Designing a minibinder against an archaeal transglutaminase-like protein

The site on this transglutaminase-like domain-containing protein from a Candidatus Bathyarchaeota archaeon poses a mixed chemical problem. Aromatic and aliphatic side chains lie beside charged ones, so a binder has to cover greasy surface while leaving polar groups with partners or water. The binder here has 64 residues. All structures and rankings below come from computation, not from measurement.

Target sequence: MTASSCSQEAIEMYRRISERLTDVSMLGRLKEFFKSRPTLSQLLEWVHDRVQFNKGDILRHNDPFEILAYGQGKCREFSVLFTALCLANSYRARLVLDMSDHVWTEIWNAEQNRWVHVDPSEKRINDPEMYERDWNKNLTEVYAFENGKLEDVTERYKRREQNISRKSLEWSRRS

Starting binder: MIKYKFTEIGPGEYESTMEVNGIEVSVNLKENKDTKGFTEKQIENILLIKIIEKFYEEKKRRKV

This is the structural model for those sequences.
């Protein structure tokens, strides 16, 4: 047993949510919100148009339709709804849980053969270093959930060496 | 993206109609204890859900 009972409850909850996100009837209904396949950016805007982030004491929901009906949520609600909409629109997507209390999404990029970070509540695409860089987190337990299957993805979210960052910064300034 | 609107047809009662791919559906929502105090956006979301559910079932009935 490597985690507290609270940690294991969270892992089990997201495992079960990820399993429920494969429900064909639910995904078929979610797809009907769109006439054609939306881009990831369009899906992010769609979610933010209909769900308000609320830090306060609100009801919490794990079902995409309940999330939408209530129209308020935190990182969990944004990520669950966004991931469900991605799945409904033929993206391969999964939930990612940072055990220090944050949730986001990964989308499979088949052209590059890799998972791409998306933070639905922060509307950020492909910026996995943001949590350690901007939030000063020290990420130690980050798990991805796809249809009940868990993968440790911590290393994908650790900040890379400073030298790499400086080279990118220098290029930006000279460009 | 589906655009729709709703109309308040009486105190606490809302109606919305939408046409998608030649299928027209109408739904109604009457305010109750579970929706009391909901904002216009929350009411809109509920009506959208009802419309999509009805459209999905009608599409299945037509074997489309």
């Amino acid at each position: 047993m490597t985690a507290s009972s609270c940690s294991q409850e969270a892992i089990e909850m997201y495992r079960r949510i990820s399993e429920r996100l494969t429900d064909v009837s639910m995904l078929g209904r979610l797809k009907e919100f769109f006439k054609s396949r939306p881009t990831l950016s369009q899906l992010l805007e769609w979610v933010h148009d209909r769900v308000q982030f609320n830090k306060g004491d609100i009801l919490r929901h794990n079902d995409p339709f309940e999330i939408l009906a209530y129209g308020q949520g935190k990182c969990r609600e944004f990520s669950v709804l966004f991931t469900a909409l991605c799945l409904a629109n033929s993206y391969r997507a999964r939930l990612v849980l940072d055990m220090s209390d944050h949730v986001w999404t990964e989308i499979w990029n088949a052209e590059q053969n890799r998972w791409v970070h998306v933070d639905p509540s922060e509307k950020r695409i492909n910026d996995p270093e943001m949590y350690e860089r901007d939030w000063n987190k020290n990420l130690t337990e980050v798990y991805a959930f796809e249809n009940g299957k868990l993968e440790d993805v911590t290393e994908r979210y650790k900040r890379r060496e400073q030298n790499i960052s400086r080279k990118s910064l220098e290029w930006s300034r000279r460009s | 993206m589906i655009k729709y609107k709703f109309t308040e047809i009486g105190p606490g009662e809302y109606e919305s109609t939408m046409e998608v791919n030649g299928i027209e559906v109408s739904v109604n929502l009457k305010e109750n204890k579970d929706t009391k105090g909901f904002t216009e956006k929350q009411i809109e979301n509920i009506l959208l859900i009802k419309i999509i559910e009805k459209f999905y079932e009608e599409k299945k009935r037509r074997k489309v």

In the starting model, the binder's first helix lays Ile46, Leu48, Ile49 and Ile52 across the target's Phe33, Phe65, Leu68 and Ala69. Farther along, its charged side chains meet the target's Arg29 and Glu32, while its N-terminus lies against the target's Phe33 and Trp46. Each variant is made from the running best and compared with it. Swaps always refer to the binder.

The variant with F38Y and E53D ranks better and becomes the running best. In a binder loop, Tyr38 grazes the target's Ala69 and Tyr70, where phenylalanine reached only Ala69. On the helix, Asp53 keeps the salt bridge to the target's Arg29 but gives up the longer glutamate's packing against it. Either swap could account for the gain.

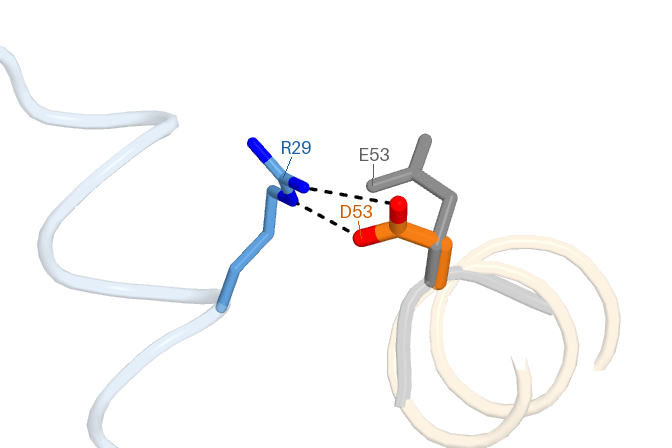
E53D beside the target's Arg29, with the old side chain in gray, the new one in orange and target residues in blue. In every panel, a dashed line is a polar contact in that particular model; only those that persist from model to model count as bonds in the text.

I2H leaves the ranking about level and is not kept. The binder's Ile2 packs against the target's Phe33 and shares a backbone hydrogen bond with it. Histidine bonds to the backbone of the target's Glu32 instead and lies against Phe33, Phe34 and Lys35, apparently an even trade.

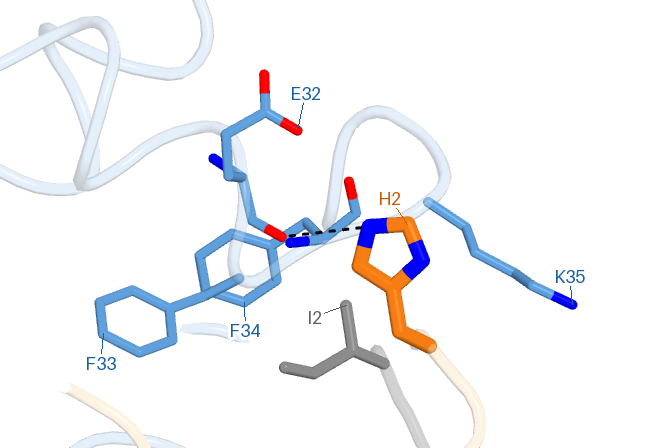
I2H with the target's Glu32, Phe33, Phe34 and Lys35.

Y56R makes little difference, so tyrosine stays. Its ring rests on the target's Gly28 and Arg29, whereas arginine hydrogen-bonds to the Gly28 backbone, packs along Arg29 and forms a salt bridge with Glu32. The binder's Ile2 also loses its backbone bond, which may offset the new polar contacts.

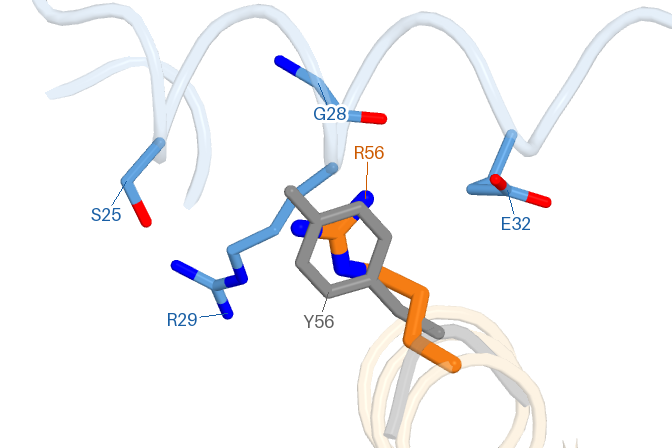
Y56R with the target's Ser25, Gly28, Arg29 and Glu32.

With L48M the design ranks about the same, and the swap is dropped. From the binder's helix, leucine touches only the target's Phe33, while flexible methionine also reaches Trp46, Arg50 and Leu68. The binder's Ile2 again loses its backbone bond, and the wider reach brings no net gain.

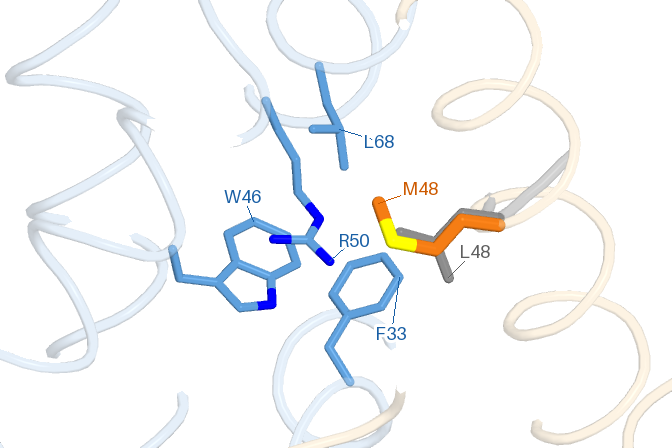
L48M with the target's Phe33, Trp46, Arg50 and Leu68.

Y38F with Q42E ranks far worse and is discarded. The binder's Gln42 had hydrogen-bonded to the backbone of the target's Tyr70, and glutamate lacks the amide that can donate such a bond. Position 38 also loses its hydroxyl. The variant has no reliable modelled pose, so the cause is uncertain.

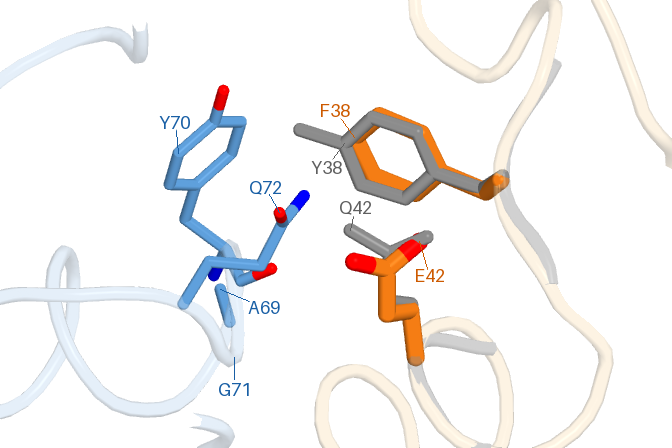
Q42E and Y38F laid onto the earlier design's pose, with the target's Ala69, Tyr70, Gly71 and Gln72.

The pair I49R and I52M is expected to hurt greatly and is set aside. The binder's Ile49 covers the target's Phe65, Leu68 and Ala69, and its Ile52 lies against Arg29, Glu32 and Phe33. No dependable pose emerges. Placing a charge on the greasy patch is a plausible cause, though methionine may contribute.

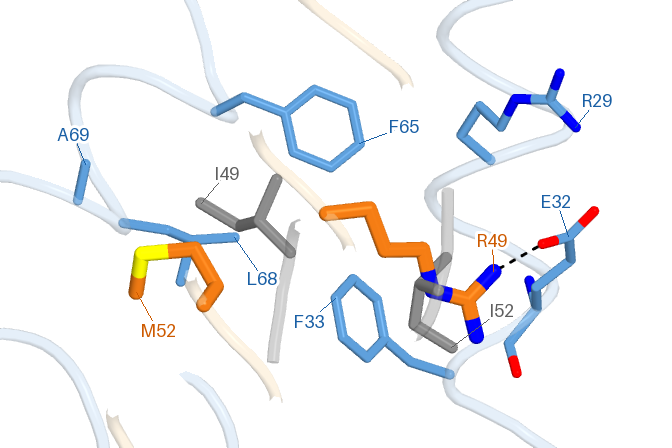
I49R and I52M with the target's Arg29, Glu32, Phe33, Phe65, Leu68 and Ala69.

Combining Y38F with Q42T ranks much worse, and neither swap is kept. Threonine is probably too short to reach the target's Tyr70 backbone as glutamine does, but the pose is too uncertain to tell. The starting binder docked with Phe38, which casts suspicion on position 42 without isolating it.

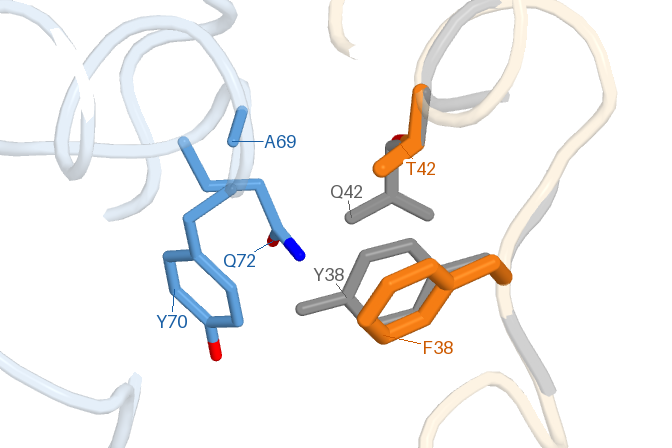
Q42T and Y38F laid onto the earlier design's pose, with the target's Ala69, Tyr70 and Gln72.

Q42M with L48I ranks about even, leaving the running best unchanged. Met42 replaces the hydrogen bond to the target's Tyr70 with packing, so that bond is dispensable here. Ile48 keeps the target's Phe33 and adds Arg50. The binder's Ile2 trades its backbone bond for contact with the target's Phe34 and Lys35.

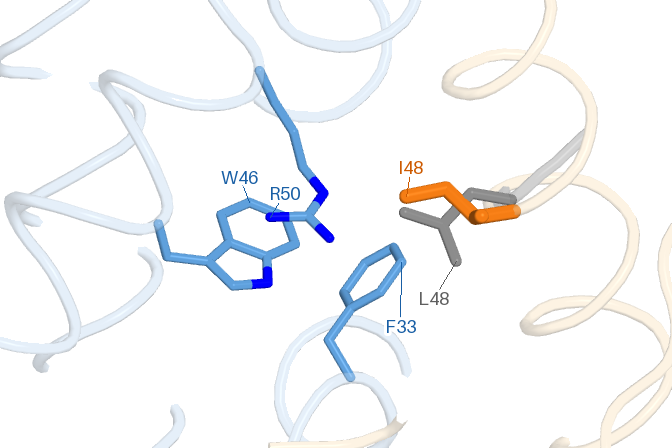
L48I with the target's Phe33, Trp46 and Arg50.

M1K together with Y38M ranks far worse and is not carried forward. The binder's Met1 had packed against the target's Trp46, and its Tyr38 had brushed Ala69 and Tyr70. The swaps put a charge at one spot and remove a ring from the other, but with no trustworthy pose their effects cannot be separated.

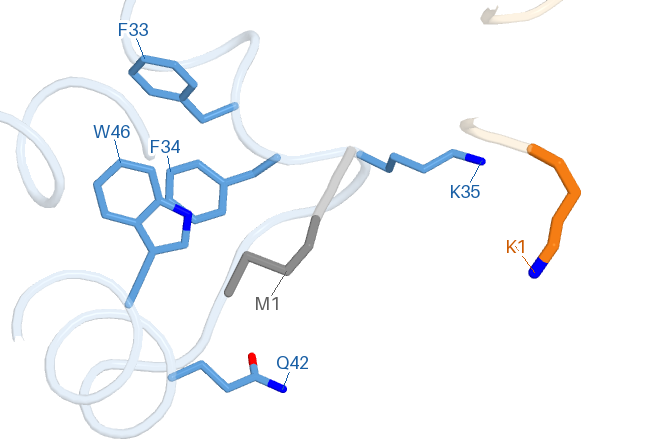
M1K laid onto the earlier design's pose, with the target's Phe33, Phe34, Lys35, Gln42 and Trp46.

K3D, I51L and F55Y together are expected to help, giving a new running best. Near the binder's N-terminus, Lys3 had no lasting contact, while Asp3 forms a salt bridge with the target's Lys35. On the helix, position 51 stays clear of the target, and Tyr55 packs against the target's Glu32 as phenylalanine did. The charge reversal is the most visible change, but it is not tested alone.

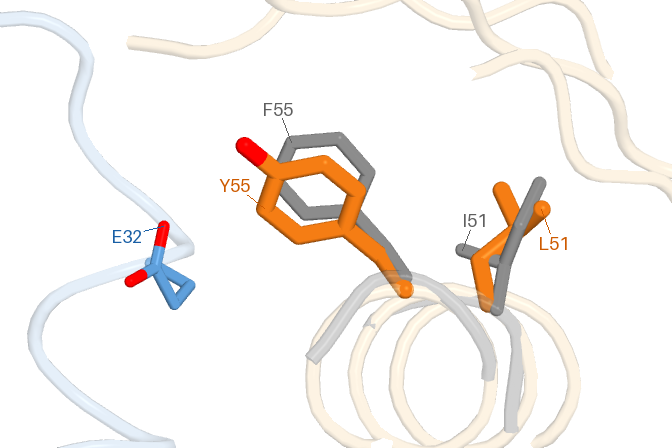
F55Y and I51L with the target's Glu32.

A variant carrying D3N, Q42M and I49N ranks far worse and is abandoned. It has no reliable pose. Asn3 lacks the charge that paired with the target's Lys35, and Asn49 puts a polar amide where isoleucine covered the target's Phe65, Leu68 and Ala69. Since Met42 was tolerated earlier, the other two swaps are likelier causes.

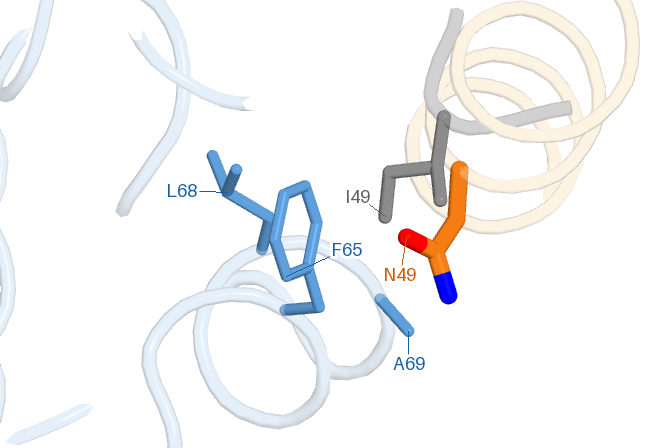
I49N with the target's Phe65, Leu68 and Ala69.

E44D ranks better and joins the running best. On the binder's helix, Glu44 made no consistent contact, but the shorter aspartate forms a salt bridge with the target's Arg50. The binder's Tyr4 and Asn45 gain hydrogen bonds to that arginine too, although its Lys41 now brings a like charge close. Aspartate may hold the arginine where several partners can reach it.

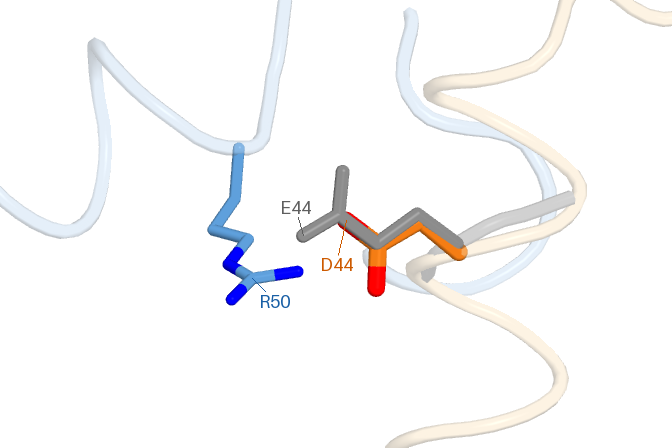
E44D with the target's Arg50.

Together, I46L, L48E and I49L are expected to hurt badly, and all are dropped. The leucines retain the isoleucines' contacts, and Glu48 still touches the target's Phe33 while adding a salt bridge to Arg50. However, the binder's Ile2, Asp3 and Tyr4 lose their polar links to the target. A carboxylate beside Phe33 may be costly, or the leucines may fit less snugly.

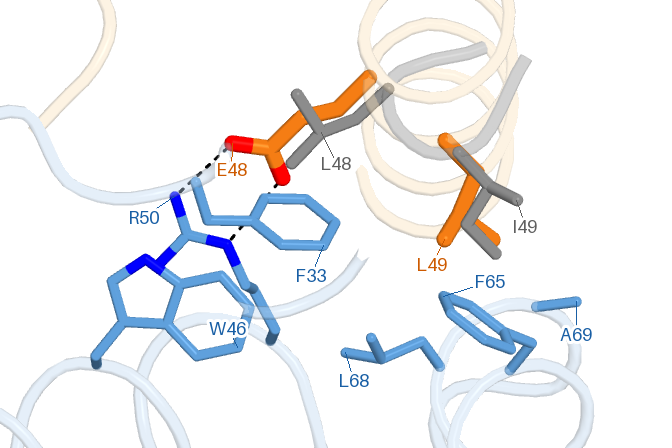
I49L and L48E with the target's Phe33, Trp46, Arg50, Phe65, Leu68 and Ala69.

N45D plus I46F ranks much worse and is not retained. The binder's Asn45 had hydrogen-bonded to the target's Arg50 side chain and to the backbones of Arg50 and Leu68. Aspartate cannot donate to backbone carbonyls and only grazes the target's Asp49 and Arg50. Phe46 loses isoleucine's contact with the target's Ala69, and the binder's Tyr4 and Gln42 lose their hydrogen bonds. Either swap could have unseated this region.

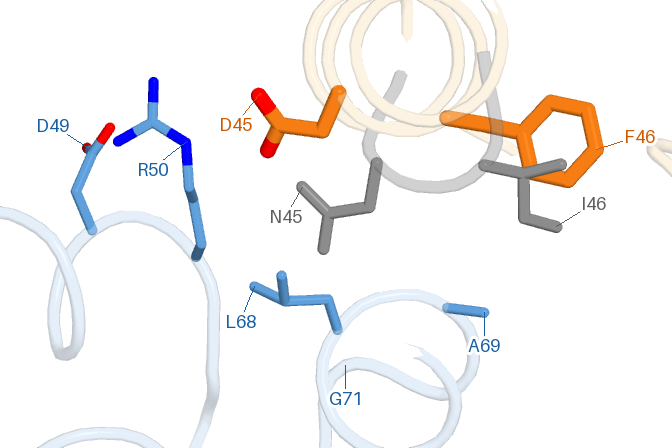
N45D and I46F with the target's Asp49, Arg50, Leu68, Ala69 and Gly71.

The combination of Y38V, L48D and Y56Q ranks far worse, so the running best stands. Val38 no longer reaches the target, Asp48 only brushes the target's Phe33 and Arg50, and Gln56 leaves the target's Gly28 and Arg29 for Glu32. The binder's Asp3 and Tyr4 also lose their polar contacts. Shrinking three side chains probably removes too much packing.

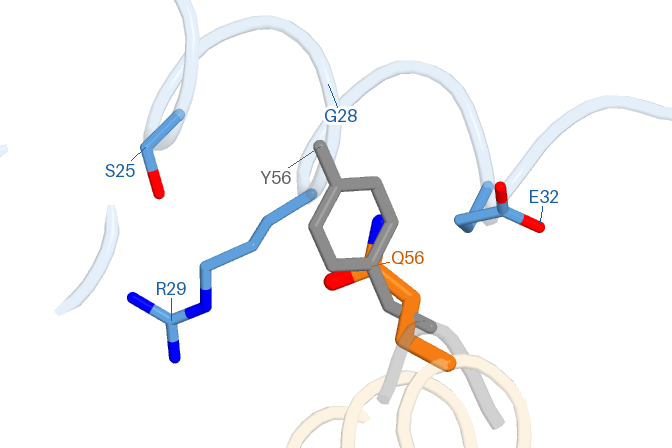
Y56Q with the target's Ser25, Gly28, Arg29 and Glu32.

M1Q, D3N and E57K leave the ranking roughly where it is and are not adopted. Gln1 keeps methionine's packing against the target's Trp46, adds a hydrogen bond to it and reaches Phe34. Asn3 merely rests on the target's Lys35, and Lys57 loses glutamate's link to the target's Arg29. Either those two salt bridges matter little or Gln1 compensates.

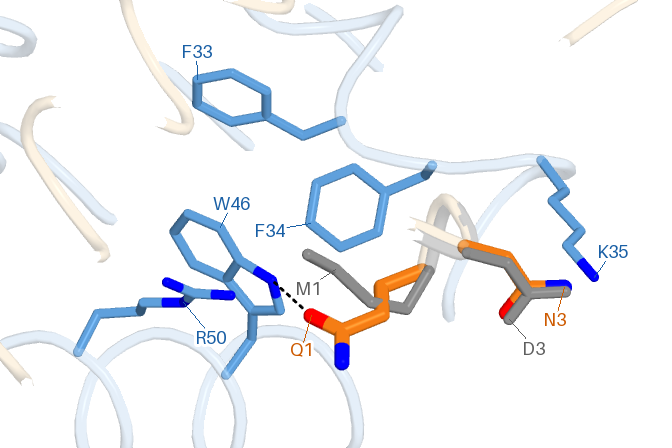
M1Q and D3N with the target's Phe33, Phe34, Lys35, Trp46 and Arg50.

The best design overall carries K3D, F38Y, E44D, I51L, E53D and F55Y. It ranks far better than the start, and its interface is predicted with confidence.

Final binder: MIDYKFTEIGPGEYESTMEVNGIEVSVNLKENKDTKGYTEKQIDNILLIKLIDKYYEEKKRRKV

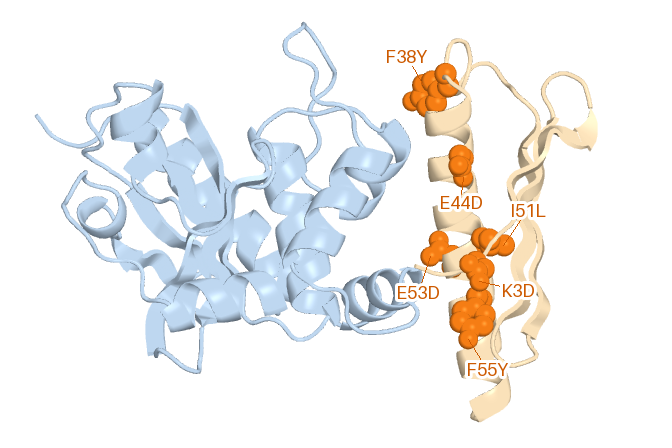
The whole final complex, with the target in pale blue, the binder in pale orange and side chains that differ from the start as orange spheres.

The predictions favor a nonpolar helix face over the target's Phe33, Phe65, Leu68 and Ala69, with isoleucine at binder positions 46, 49 and 52 and leucine, methionine or isoleucine at 48. Beside this patch they favor amides, with Asn45 bonding to the target's backbone and Gln42 to that of Tyr70, although methionine can serve at 42. Tyrosine is retained at binder positions 38, 55 and 56, with arginine an even alternative at 56.

Around the rim, the favored design pairs the binder's Asp44 with the target's Arg50, Asp3 with Lys35, Asp53 and Glu57 with Arg29, and Lys59 with Glu32. Only Asp44 is shown to help the ranking by itself. The predictions argue against acids at binder positions 45 and 48, glutamate or threonine at 42, lysine at 1, and replacing Ile49 or Tyr38. Each of those warnings comes from combined swaps, so it marks a risk without proving a single cause.